# Side-chain swaps in a minibinder for AP complex subunit sigma

The surface this binder covers on its target, the eukaryotic AP complex subunit sigma, includes a helical patch of exposed hydrophobic side chains bordered by charged ones. The binder is a helical protein of 85 residues. All structures and outcomes described here are computed predictions, and none has been checked by experiment.

Target sequence: MMRFMLLFSRQGKVRLQKWFNAIGDKERKKITRELVSLVLSRRPKMCNFLDWKDYKVVYKRYASLFFCCAIEESDNELLALEVIHRFVEILDKYFGSVCELDIIFNFEKAYFILDEFLLAGEIQESSKNKVLRAVENSDALQEENQEAEATRSILEEFGLS

Starting binder sequence: SGVFDILDGMSKKQKLDFLQEVGDFLQDYLNAHVPKEEKKIWNAFGQLRKMAQERHKSGKATLAEMRSIFLEFRILHQMAKKLLQ

Here is the predicted structure of the unmutated complex.
Amino acid sequence: MMRFMLLFSRQGKVRLQKWFNAIGDKERKKITRELVSLVLSRRPKMCNFLDWKDYKVVYKRYASLFFCCAIEESDNELLALEVIHRFVEILDKYFGSVCELDIIFNFEKAYFILDEFLLAGEIQESSKNKVLRAVENSDALQEENQEAEATRSILEEFGLS
Amino acid sequence: SGVFDILDGMSKKQKLDFLQEVGDFLQDYLNAHVPKEEKKIWNAFGQLRKMAQERHKSGKATLAEMRSIFLEFRILHQMAKKLLQ
Repeated sequence: MMRFMLLFSRQGKVRLQKWFNAIGDKERKKITRELVSLVLSRRPKMCNFLDWKDYKVVYKRYASLFFCCAIEESDNELLALEVIHRFVEILDKYFGSVCELDIIFNFEKAYFILDEFLLAGEIQESSKNKVLRAVENSDALQEENQEAEATRSILEEFGLS
Repeated sequence: SGVFDILDGMSKKQKLDFLQEVGDFLQDYLNAHVPKEEKKIWNAFGQLRKMAQERHKSGKATLAEMRSIFLEFRILHQMAKKLLQ
């Protein structure tokens, strides 16, 4: 079972984090600091897998971002690497040649995509197209609500509501 | 567009520092990908960067002002990204 996922820059700035175990903010910050430092210290040709404390850690660099996933010792590292690869493909398809600024400027959307992706992997939404459809439906709903809200504001201005 | 809503734990100083970091990152992106001849993008970026720096120096900005600067930075990034496509 995945314990957490981190997305961070080459400079060590965390861009996304998702935690699946109930640990406090102090412990999360300690784990993050130590793990980011460890991963960034590794040479590019080193293995993408490492043992760290009670976890197996799987990481991979895509452009300027490092994707890092902590799994249990009994979990398959190759499946975790495939999870990272698929998440990157979804981000790339949604944002178009995804870069760190896309995540910075749209981190709410990036979190929504991450949540939909992980839910699909555990329940029933296993394809990137299914995740993208869920995100697109959410986008359309947001636009519809904004139009309805604007209409109500006009009505309120004229005293009709 | 609720970026500061998710960052509710950040102080005003931390939010202003964040806007400076975003400006720095966007500067590097524009330097790498946008020719200096794209005057509209570079002039708009220069104005937004100056606005962020002034608020950072004074330490005074409303949440609405900080959101506006952030969203304008996002628009500039989207415009720059379209030039590459």

Each step makes one swap in the binder and compares the variant with the baseline, the best design up to that point.

## The hydrophobic patch and its rim

Binder E21, in helix 1, forms a salt bridge with target K13. Does the E21H variant bind less well than the baseline?

Prediction: Yes, less well, so E21 stays. The variant cannot be placed on the target with confidence. Histidine is shorter than glutamate and lacks its negative charge, so it probably gives up the attraction to this basic part of the rim.

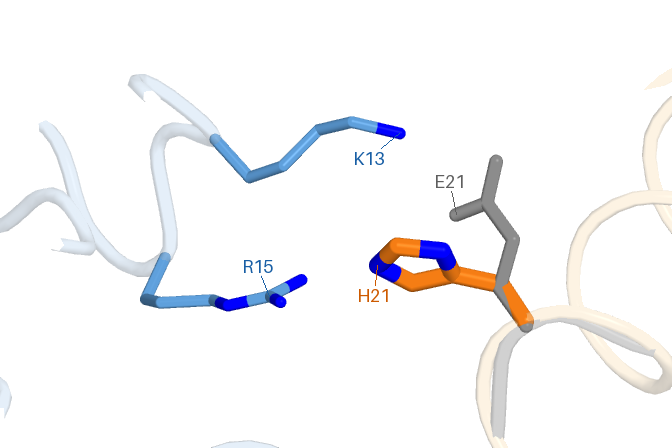
E21H laid onto the earlier design's pose, with the old side chain in gray, the new one in orange, and target K13 and R15 in blue. Only one of the repeated predictions is pictured each time, with dashes for its possible hydrogen bonds; the discussion ignores those that don't recur across predictions.

Binder F70, in helix 3, rests against target F105. Is F70M beneficial, detrimental or neutral?

Prediction: Detrimental, and the baseline keeps F70. No reliable bound arrangement emerges. Methionine is also hydrophobic, but its flexible chain may be a poor substitute for a broad, rigid ring against another aromatic side chain.

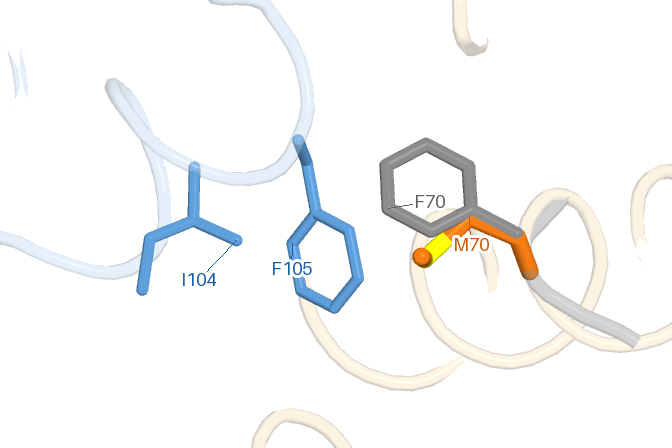
F70M laid onto the earlier design's pose, beside target I104 and F105.

## Along helix 3

Binder S68 has no consistent contact with the target. How does S68K alter the interaction?

Prediction: The interaction is enhanced, and S68K enters the baseline. The lysine lies against target T151 and I154 and hydrogen-bonds to the backbone of R152, while binder K81 loses its hydrogen bond to the backbone of target S97. The likely advantage is length, since lysine reaches a helix near the target's C-terminus that serine does not.

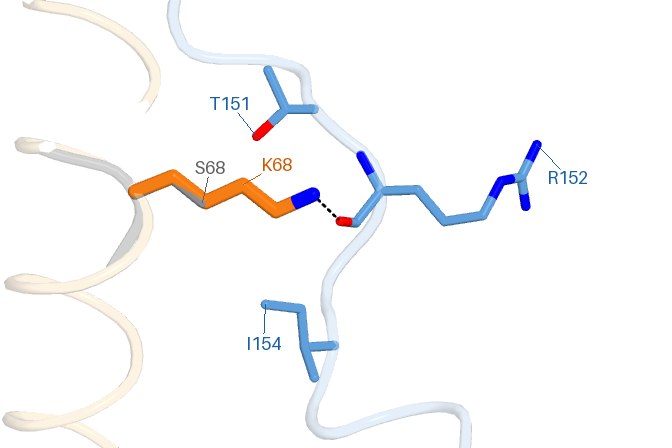
S68K with target T151, R152 and I154, the old binder laid onto the new pose.

Binder R74 leans on target F105. Does R74D weaken binding relative to the baseline?

Prediction: Yes, by a large margin, so R74 stays. The model finds no dependable placement for this variant. Aspartate may put a negative charge uncomfortably near the aromatic ring, and its low preference for helices could unsettle helix 3.

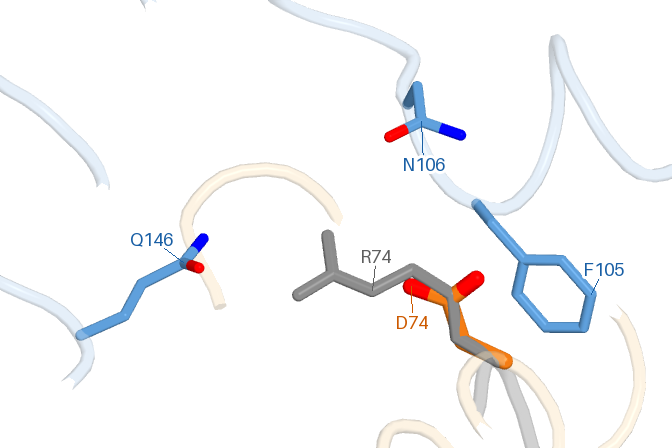
R74D with target F105, N106 and Q146.

Binder M79 touches L160 and S161 at the very end of the target. Which label fits M79Y: beneficial, detrimental or neutral?

Prediction: Neutral, and the swap is not carried forward. Tyrosine keeps the contact with L160 but not S161. Elsewhere, binder L48 meets target L155 and binder I41 leaves target L160, so small gains and losses may cancel.

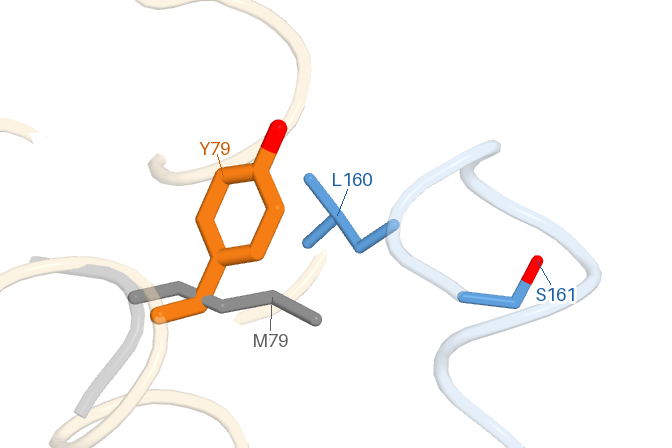
M79Y with target L160 and S161.

## Helix 1 and the N-terminal loop

Binder Y29, in helix 1, sits against target L101. What does Y29H do to the interaction?

Prediction: It leaves the interaction essentially unaltered, and Y29 remains. Histidine still meets L101, which suggests that a smaller, more polar ring can provide enough surface here.

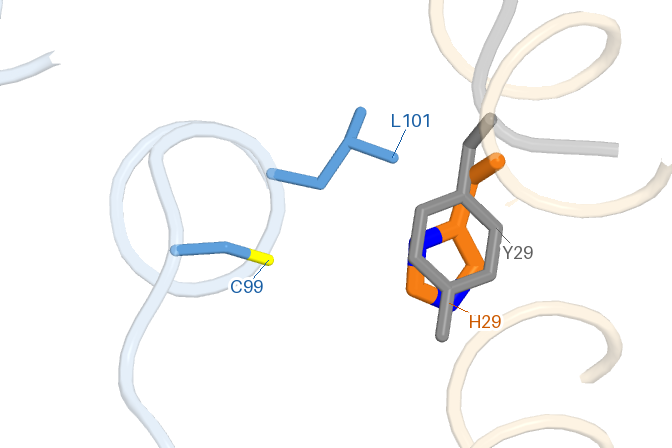
Y29H with target C99 and L101.

Binder I6, in the N-terminal loop, contacts target F107 and E108. Does the I6L variant bind less well than the baseline?

Prediction: No, about as well, and the baseline keeps I6. Leucine touches E108 but no longer F107. The two side chains match in size and are both hydrophobic, and a loop may readily absorb the difference in branching.

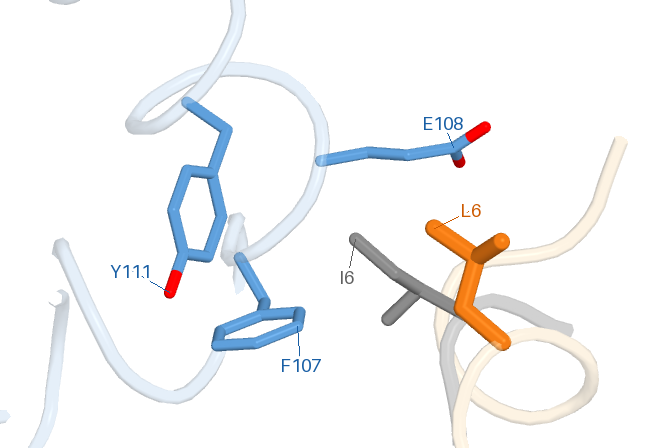
I6L with target F107, E108 and Y111.

## Facing the target's leucines

Binder L76, in helix 3, only grazes target L155 and L160. Is L76H best described as beneficial, detrimental or neutral?

Prediction: Detrimental, so L76 stays. The variant's position on the target is uncertain, and such light contacts do not explain the loss by themselves. A polar ring may sit badly in these nonpolar surroundings or disturb the binder's own packing.

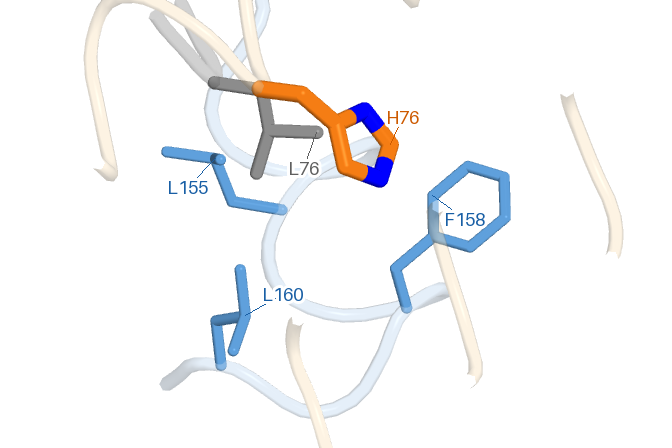
L76H with target L155, F158 and L160.

Binder F25, in helix 1, presses against target L101 and I104. How does F25I change the interaction?

Prediction: It is enhanced, and F25I joins S68K in the baseline. Isoleucine touches only L101, while binder F18 loses contact with target I104 and binder I41 with target L160. These contacts do not account for the gain. One possibility is that a smaller hydrophobic side chain fits the space with less strain.

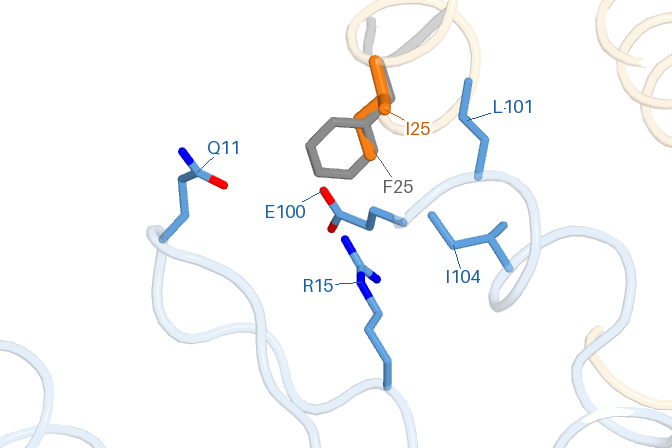
F25I with target R15, E100, L101 and I104.

## Helix 3, between the patch and the target's tail

In this baseline, binder R74 still lies against target F105. Does R74A make the design bind less well?

Prediction: No, it binds about as well, and R74 is retained. Alanine also touches F105, so neither arginine's length nor its charge seems essential. Alanine and arginine both suit helices, which may be what separates them from aspartate.

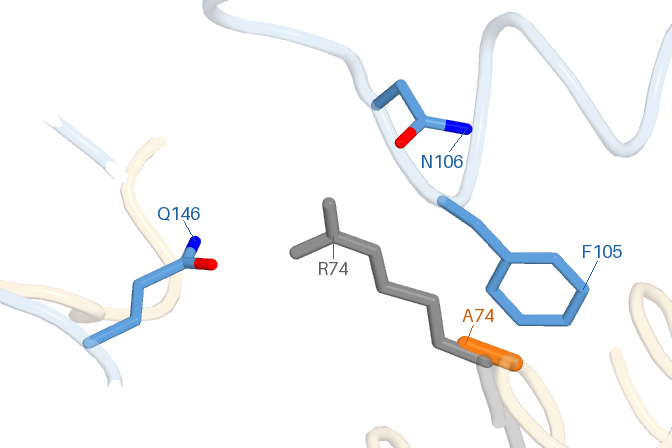
R74A with target F105, N106 and Q146.

Binder K68 now makes only glancing contact with target R152, S153 and I154. Does K68R count as beneficial, detrimental or neutral?

Prediction: Neutral, so lysine stays. Arginine hydrogen-bonds to the backbone of target R152, while binder A44 loses contact with target F158. Either long, positively charged side chain appears able to serve here.

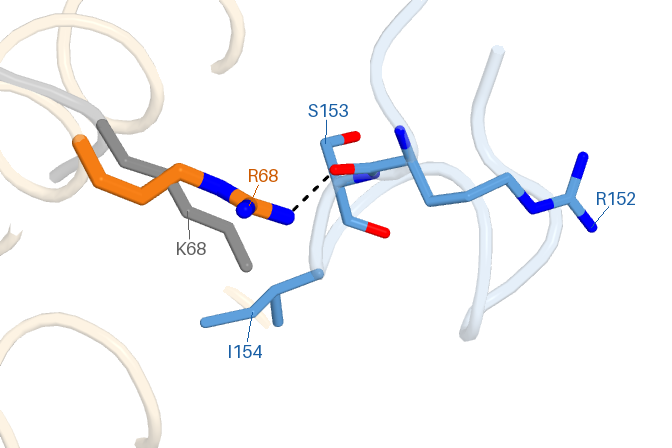
K68R with target R152, S153 and I154.

Binder H77 nestles against target L101, D102 and F105. What effect does H77Q have on the interaction?

Prediction: The interaction is diminished, and H77 is kept. Glutamine still touches L101 and F105 and forms a hydrogen bond to D102. Histidine's flat ring probably fills this spot better, and a hydrogen bond that competes with water need not repay the lost fit.

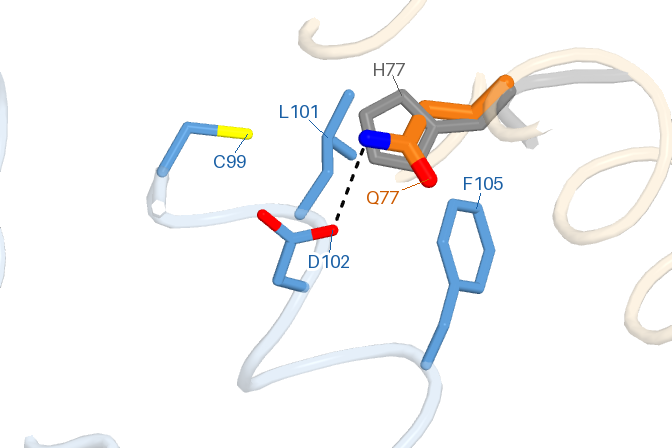
H77Q with target C99, L101, D102 and F105.

The next step returns to binder R74 and its contact with target F105. Does the R74T variant bind less well than the baseline?

Prediction: Yes, far less well, and R74 again stays. Threonine still touches F105, so that contact does not explain the drop. Threonine is branched close to the backbone and, like aspartate, is less at home in a helix than alanine or arginine. A need for a well-formed helix here would fit all three swaps.

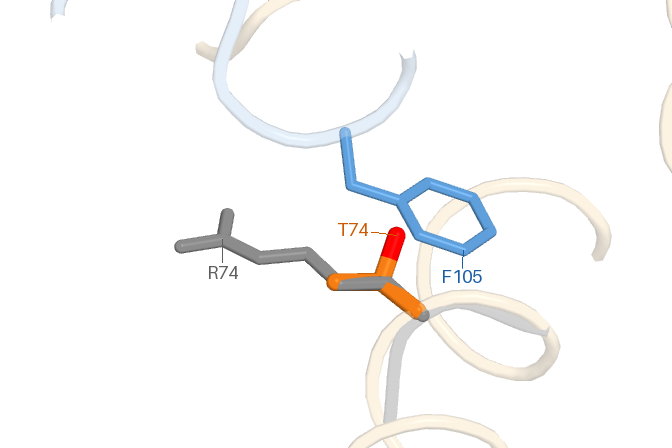
R74T with target F105, the old binder laid onto the new pose.

Binder M79 currently rests on target L160. Is M79W a beneficial, detrimental or neutral swap?

Prediction: Neutral, and M79 remains. Tryptophan reaches both L160 and S161, and binder K68 gains contact with target I154. As with tyrosine, extra bulk brings no clear advantage, perhaps because the end of the target chain is exposed and mobile.

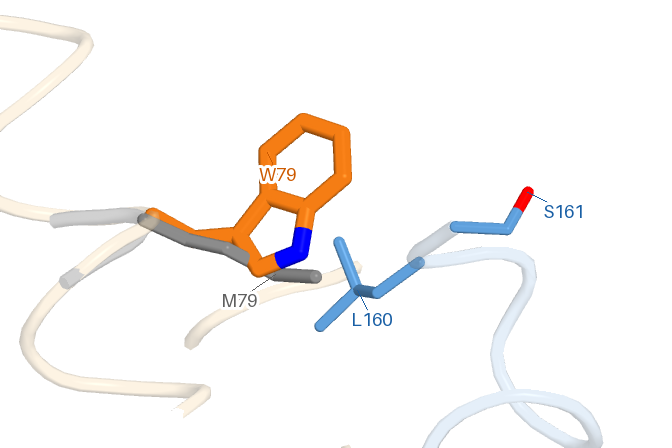
M79W with target L160 and S161.

## The N-terminal loop at the rim

Binder D5 touches target E108, placing two negative charges close together. How does D5A alter the interaction?

Prediction: The interaction is enhanced, and D5A is carried into the baseline. Alanine keeps the contact with E108, and neighboring binder I6 now reaches target I104. Removing the charge probably relieves repulsion and lets the loop settle against the target.

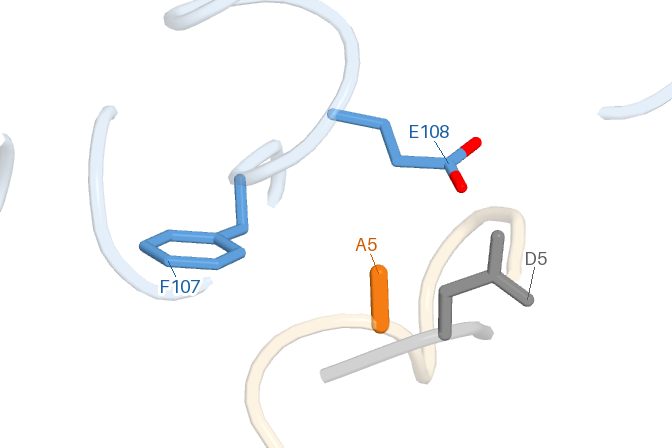
D5A with target F107 and E108.

## The whole interface

The best design in the series combines D5A, F25I and S68K. It is predicted to bind far better than the starting design, and its interface is modelled with confidence.

Final binder sequence: SGVFAILDGMSKKQKLDFLQEVGDILQDYLNAHVPKEEKKIWNAFGQLRKMAQERHKSGKATLAEMRKIFLEFRILHQMAKKLLQ

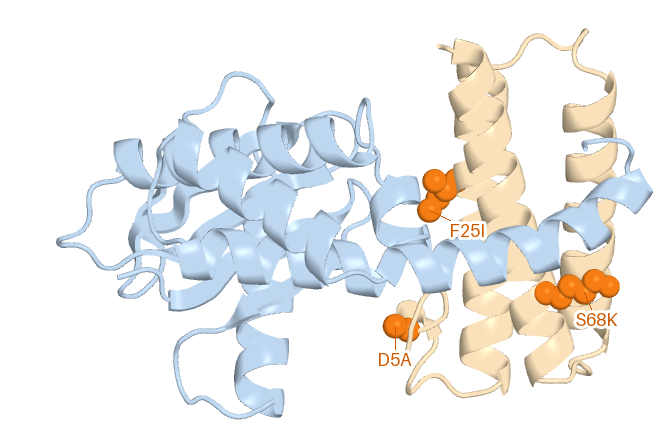
The final complex, with the target in pale blue, the binder in pale orange, and the side chains that differ from the start as orange spheres.

What does this target want from a binder?

The predictions favor a well-fitted, largely nonpolar cover over target L101, I104 and F105. In the final model, binder I25, L26 and Y29 meet L101, binder I6, F18 and F70 meet I104, and binder V22, F70, F73, R74 and H77 surround F105. The rings of F70 and H77 are preferred to the flexible replacements tried, whereas isoleucine is preferred to phenylalanine at binder position 25. Histidine at 29 and leucine at 6 are tolerated.

At the rim, the predictions favor compatible charges. That means an uncharged residue at binder position 5, beside target E108, and glutamate at 21, which pairs with target K13 in the starting model and R15 in the final one. Toward the target's tail, they favor lysine or arginine at binder position 68 and leucine over histidine at 76, while larger rings at 79 offer no expected gain.

The choices to avoid most, by these predictions, are aspartate and threonine at binder position 74, where the helix-friendly arginine and alanine both fare far better.